# A nanobody against 7,8-dihydroneopterin aldolase, change by change

Our target was 7,8-dihydroneopterin aldolase from Oceanospirillales, an enzyme of folate biosynthesis. The site was a largely helical surface with adjoining loops, mixing hydrophobic and charged side chains.

Target sequence: MDKVLIEQLEVSTVIGVYEWEKQQPQPLIIDLAMDIDCTAAMQSDDLTDALDYAKVAELVTQYCNKEQFQLLEKLAGELIRLIFTEFSVAAVKIKIRKPQAIENGIAAVECFRTREQMN

Starting nanobody: EVKLVESGGGLVQPGGSLRLSCAASGGIFSMHSMGWYRQTPGKQRDLVADILAVGLTNYGDSVKGRFTISRDNTKNTVYLQMNSLKPEDTAVYYCARREQRSRIDEALPKYYWGQGTQVTVSS

Modelled complex:
């Protein structure tokens, strides 16, 4: 099961339930693992056979910059939906770290969905 | 069967406004990205605006600030509000439903297209 990865994507997002969180964006760190069969790209060296991970990063960043959420879980769900509706991948694992959520650690959610589970 | 029906085109004076609508059927509307393209005779279809399933919007450079794309998932409809219209906005406007990207360097992804609606901006 081949994967294309984007690691430590830094984005800026208005997220949280507290009033100070709603007034300004805060940093999030996102890891993505996308299941895609790399066989054709390995053979062809043709860009049209590959996942456009730069475009994935661009759309995720744009979405996080423009949208506001209370929960990391909601953001994770919407980003998974963005990836499935725009890219031909079989599964997505997303981890979103919120460094400012707790004083002495890093809160995160990690979610996994197959395209079939999005039905 | 995917079916897209545009409406709202017509003749308008420069500086005027029009609102295009596209009613979609077939499939689950909220799971699809939608767009508006326009075409003048002898030229390729150009992106006017698109709106992703998650609501993210993009605009062609020539229409930024003047046109607004929106969607209503309860009515399975995508809209294009066109303000401050110019003669160069004259074209056939097509509603499109975008399929997932299958190729990285394609100018346009695969689409289902509507029949088009004429917009004419002239004195």
């Amino acid at each position: 099961m081949d994967k294309v990865l984007i690691e430590q994507l830094e984005v800026s997002t208005v997220i949280g339930v507290y009033e100070w969180e709603k007034q300004q964006p805060q940093p999030l760190i996102i890891d993505l693992a996308m299941d895609i069969d790399c066989t054709a790209a390995m053979q062809s060296d043709d860009l049209t056979d590959a996942l456009d991970y730069a475009k994935v990063a661009e759309l995720v960043t744009q979405y996080c910059n423009k949208e506001q959420f209370q929960l990391l879980e909601k953001l994770a769900g919407e980003l998974i939906r963005l990836i499935f509706t725009e890219f031909s991948v079989a599964a997505v694992k997303i981890k979103i770290r919120k460094p400012q959520a707790i004083e002495n650690g890093i809160a995160a959610v990690e979610c996994f969905r197959t395209r079939e589970q999005m039905n | 069967e995917v079916k897209l029906v545009e409406s709202g085109g017509g003749l308008v004076q420069p500086g005027g406004s029009l609102r295009l609508s596209c009613a979609a059927s077939g499939g689950i509307f909220s799971m699809h990205s939608m767009g508006w393209y326009r075409q003048t005779p002898g030229k390729q279809r150009d992106l006017v605006a698109d709106i992703l399933a998650v609501g993210l919007t993009n605009y062609g450079d020539s229409v930024k600030g003047r046109f607004t794309i929106s969607r209503d998932n309860t009515k399975n409809t995508v809209y294009l509000q066109m303000n401050s219209l110019k003669p160069e906005d004259t074209a056939v406007y097509y509603c499109a439903r975008r399929e997932q990207r299958s190729r990285i360097d394609e100018a346009l992804p695969k689409y289902y297209w509507g029949q088009g609606t004429q917009v004419t901006v002239s004195s």

Numbering ran sequentially along each chain, without an antibody numbering scheme. All structures and binding effects were computed predictions; nothing was measured.

Let's begin with the starting interface. In the binder's CDR1 loop, S30 made a backbone hydrogen bond to target R81, and S33 hydrogen-bonded to target E86. In CDR2, L52, A53, V54 and L56 lay against the target's helices. In CDR3, R98 formed a salt bridge with target E86, while Q100 and R101 bonded to the target's backbone. Each variant was built on the best design so far, which I'll call the working design.

## S to K at position 33, L to N at position 56

These two changes, compared with the starting design, were predicted to reduce affinity. Binder S33 had bonded to target E86, and binder L56 had rested against target Q62. Lysine might seem a natural partner for glutamate, but it may have been too long here. The variant could not be placed reliably, so that remained a guess.

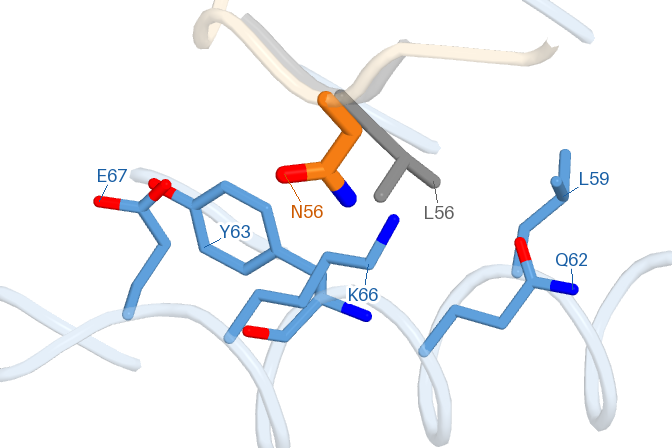
L to N at position 56, overlaid on the earlier pose, with the old side chain gray, the new one orange, and target residues including Q62 and Y63 blue. In every panel, a dashed line is a polar contact in that particular model; the discussion ignores those that don't recur across predictions.

## S to R at position 33, R to S at position 101

As a result of this pair, predicted affinity decreased, and the starting design stayed. Both binder residues had bonded to target E86, R101 through backbone atoms that serine also has. That made the bulky arginine at 33 the likelier culprit, though there was no dependable structure to check.

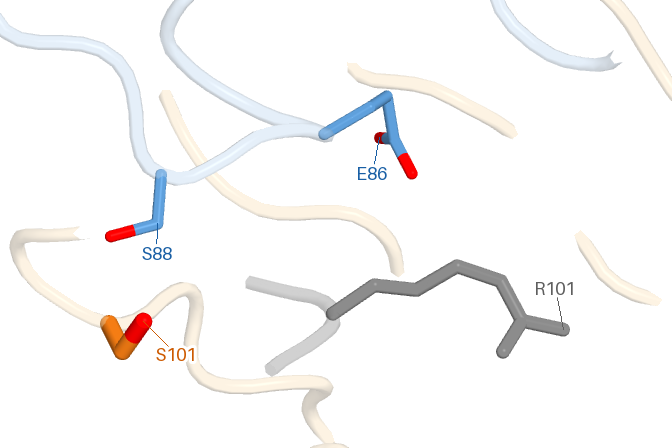
R to S at position 101, overlaid on the earlier pose beside target E86 and S88.

## Q to P at position 100

Changing Q to P at position 100 appeared to improve predicted binding, and this became the working design. Glutamine had bonded to the backbone of target F84 and touched F87. Proline gave up that bond and nestled against target T85, E86 and F87. Its ring probably fitted this surface better and may also have stiffened CDR3.

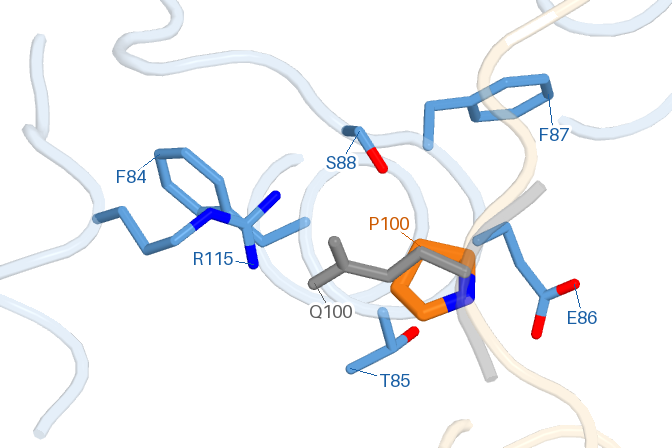
Q to P at position 100, with target F84, T85, E86 and F87.

## A to V at position 53, R to A at position 101

Set against the working design, this pair came out far worse in the prediction, with no convincing binding arrangement. Binder A53 had sat against target T85, its backbone bonded to R81, so a branched valine may have crowded it. Binder R101 by now had a salt bridge to target E86, which alanine could not supply. Neither change was tested alone.

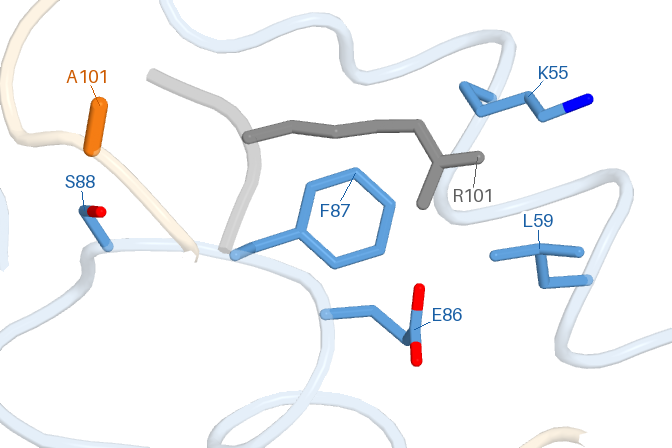
R to A at position 101, overlaid on the earlier pose near target K55, E86 and F87.

## L to M at position 52, V to D at position 54

Together, these changes produced much looser predicted binding than the working design. Binder L52 had touched target E86, while binder V54 had lain among target Y63, R81 and L82. The new contacts could not be established. Even with R81 nearby, putting aspartate's charge against aromatic and aliphatic side chains was plausibly costly.

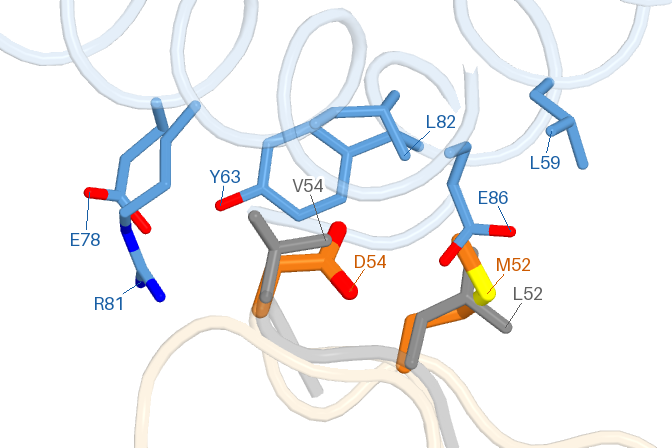
L to M at position 52 and V to D at position 54, overlaid on the earlier pose near target Y63, L82 and E86.

## L to I at position 52, L to W at position 56

This pair was predicted to reduce affinity sharply relative to the working design. Binder L52 had leaned on target E86, and binder L56 on target Q62 and K66. Both replacements were still hydrophobic, so shape was the likelier problem: isoleucine branches closer to the backbone, and tryptophan is much larger. The modelled complex was too uncertain to tell.

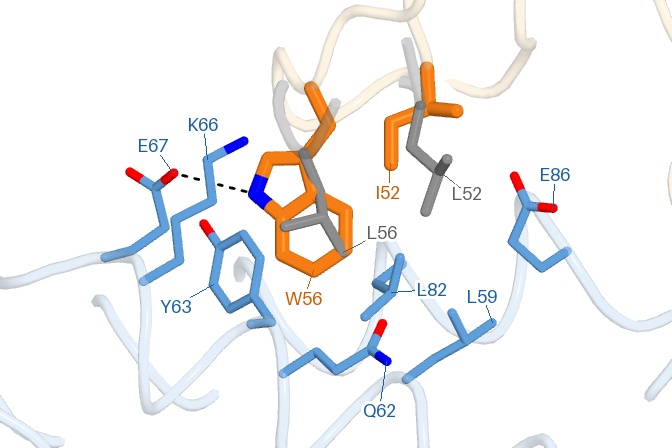
L to I at position 52 and L to W at position 56, with target Q62, K66 and E86.

## M to D at position 31, R to Y at position 98

With these changes, computed affinity fell steeply, and no trustworthy pose emerged. Binder M31 had lain across target R81 and T85, and binder R98 had paired with target E86. One change removed a flexible nonpolar side chain and the other a complementary charge; either could have mattered.

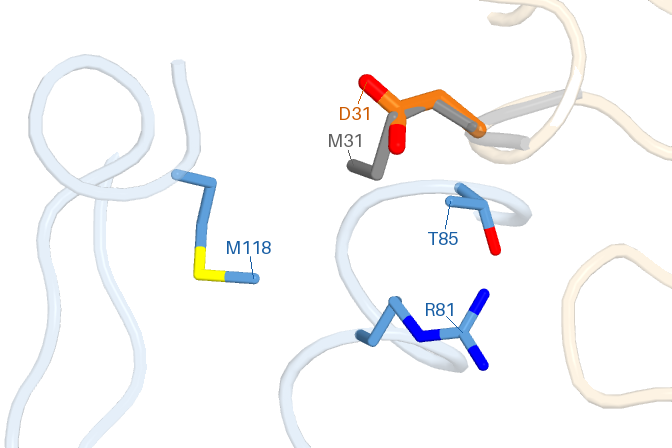
M to D at position 31, overlaid on the earlier pose near target R81, T85 and M118.

## S to Y at position 33, R to N at position 98

This combination appeared to impair predicted binding severely, leaving the proline variant as the working design. Binder S33 and R98 had both engaged target E86. The new complex was unreliable, but a large ring and a short neutral amide probably could not reproduce that hydrogen bond and salt bridge.

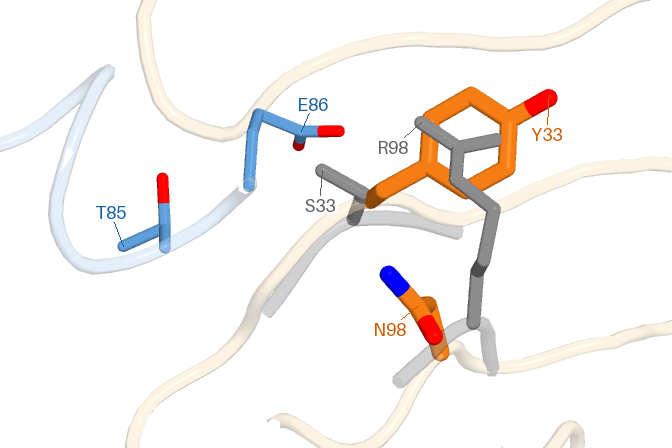
S to Y at position 33 and R to N at position 98, overlaid on the earlier pose near target T85 and E86.

## R to Y at position 103, P to R at position 109

Against the working design, the prediction for this pair was better, and both changes were carried forward. Binder R103 had touched target T48, whereas tyrosine lay against target D49 and A50. Position 109 made no lasting contact before or after.

Elsewhere, binder M31 reached target M118. Binder R101 exchanged its salt bridge with target E86 for one with D52 and moved away from the target's positively charged K55. Relief of that repulsion may have contributed.

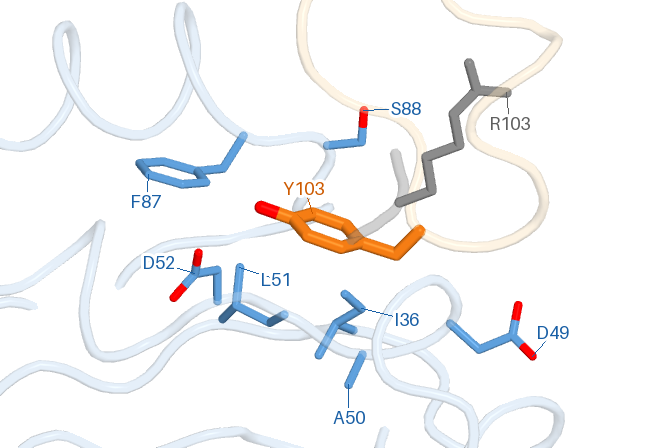
R to Y at position 103 near target D49 and A50, with the old binder laid onto the new pose.

## M to A at position 31, G to E at position 55

These changes produced looser predicted binding than the working design. Binder M31 had spanned target R81, T85 and M118, but alanine only grazed T85. Binder G55 had brushed target K66, and glutamate found no steady partner. Binder I28 also lost target N119, and binder S30 its bond to target R81, suggesting that CDR1 had loosened more widely.

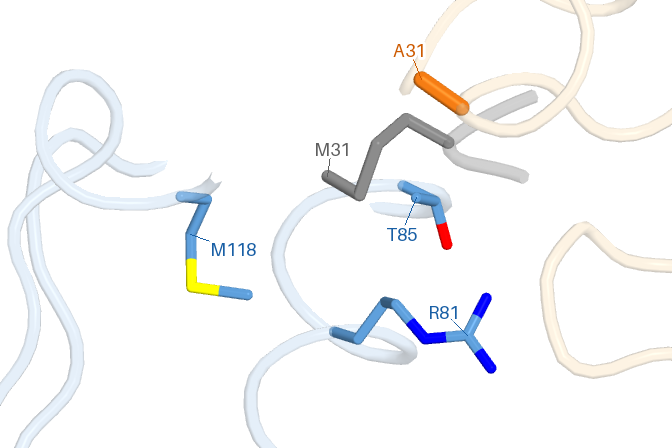
M to A at position 31, with target R81, T85 and M118.

## A to W at position 53, Y to M at position 103

Compared with the working design, this pair was predicted to reduce affinity greatly, and the binder's placement became uncertain. Binder A53 had sat close against target R81 and T85, where tryptophan probably lacked room. Replacing the tyrosine that met target D49 and A50 could also have played a part.

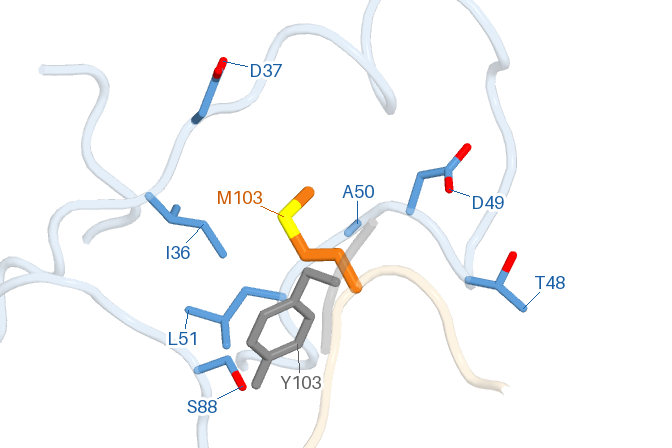
Y to M at position 103, with target T48, D49 and A50.

## R to S at position 101, L to S at position 108

As a result of these two serines, predicted affinity increased, and both entered the working design. Binder position 101 lost its salt bridge to target D52 and its bonds to S88, but kept the backbone-to-backbone bond with E86. Position 108 had no stable target contact in either form. The contacts did not explain the gain, though they suggested that the arginine side chain was dispensable.

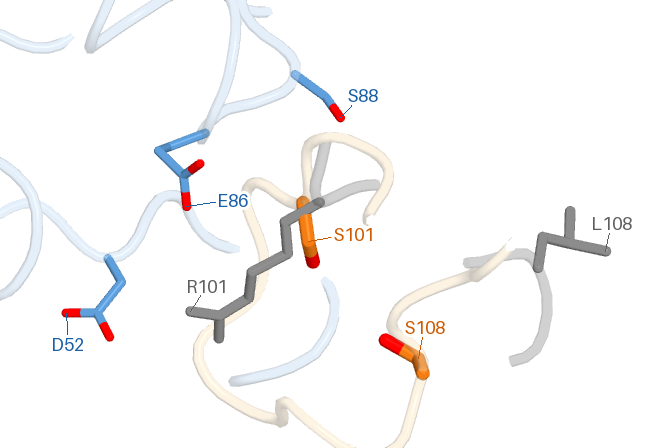
R to S at position 101 and L to S at position 108, with target D52, E86 and S88.

## I to L at position 28, A to G at position 53

These changes appeared to impair modelled binding and were dropped. Binder L28 met target N119, as isoleucine had. Binder G53 kept the backbone bond to target R81 but no longer touched T85. The missing methyl group, or glycine's extra flexibility, was the likelier cause.

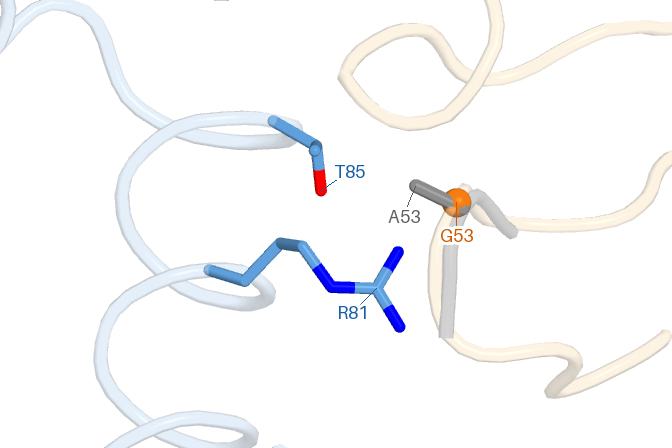
A to G at position 53, with target R81 and T85.

## L to S at position 56

With the working design as reference, L to S at position 56 was predicted to be worse. Leucine had rested on target Y63 and K66, while serine scarcely reached Y63. Contacts from binder L52 to target E86 and binder D105 to target T48 also disappeared. Leucine's nonpolar bulk probably helped seat the binder, and it stayed.

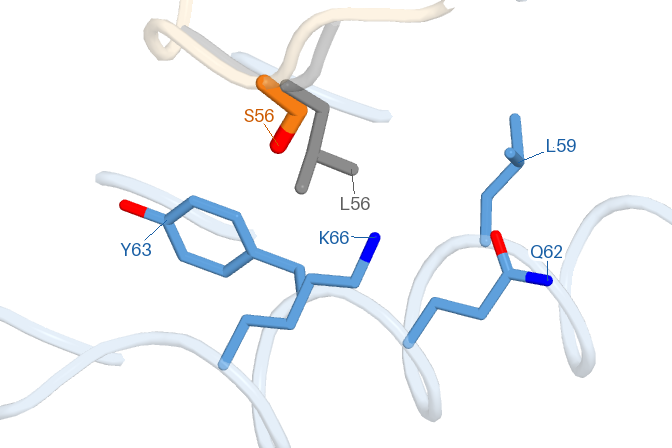
L to S at position 56, with target Y63 and K66.

## Y to G at position 103, I to S at position 104

This pair produced tighter predicted binding than the working design and was kept. Binder Y103 had by then lain against target T48 and D49; glycine made no persistent contact. Binder S104 retained isoleucine's contacts with target L47 and D52 and added a hydrogen bond to the L47 backbone. Glycine may have let the loop bend to make that bond, but the two effects could not be separated.

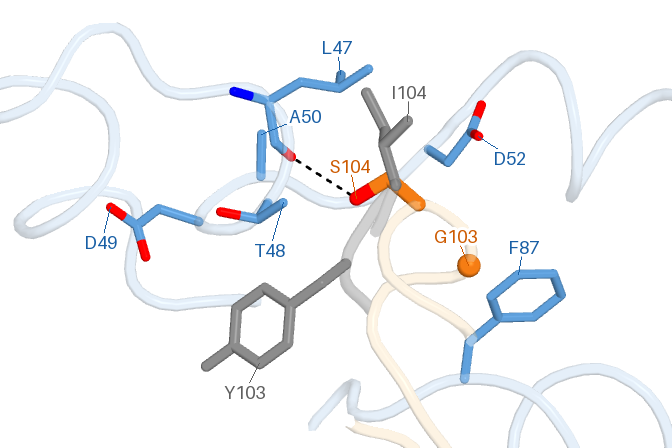
Y to G at position 103 and I to S at position 104, with target L47, T48, D49 and D52.

## What this target wanted from a binder

That last variant was the best overall, predicted to bind far better than the start. It carried P100, S101, G103, S104, S108 and R109, all in CDR3.

Final nanobody: EVKLVESGGGLVQPGGSLRLSCAASGGIFSMHSMGWYRQTPGKQRDLVADILAVGLTNYGDSVKGRFTISRDNTKNTVYLQMNSLKPEDTAVYYCARREPSSGSDEASRKYYWGQGTQVTVSS

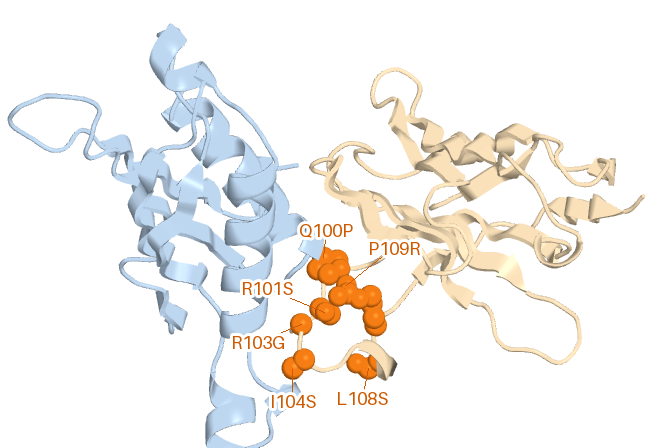
The whole final complex, with the target pale blue, the binder pale orange, and side chains that differ from the start as orange spheres.

So what should you take away? The predictions favored surrounding target E86 with a small hydrogen-bonding side chain at binder position 33, leucine at 52, arginine at 98, and the backbone of 101. Along the helices they favored nonpolar side chains of fitting size: binder M31 across target R81, T85 and M118, binder A53 against T85, and binder V54 and L56 around target Y63. In CDR3 they favored proline at 100 and small residues at 101, 103 and 104, with S104 bonding to the backbone of target L47.

They disfavored bulky residues at binder position 33, anything tried that was larger or smaller than alanine at 53, acidic residues at 31 or 54, and loss of the charge at 98. Shortening M31 or replacing L56 also fared poorly. Only proline at 100 and serine at 56 were tested alone, so the other preferences remained inferences from paired changes.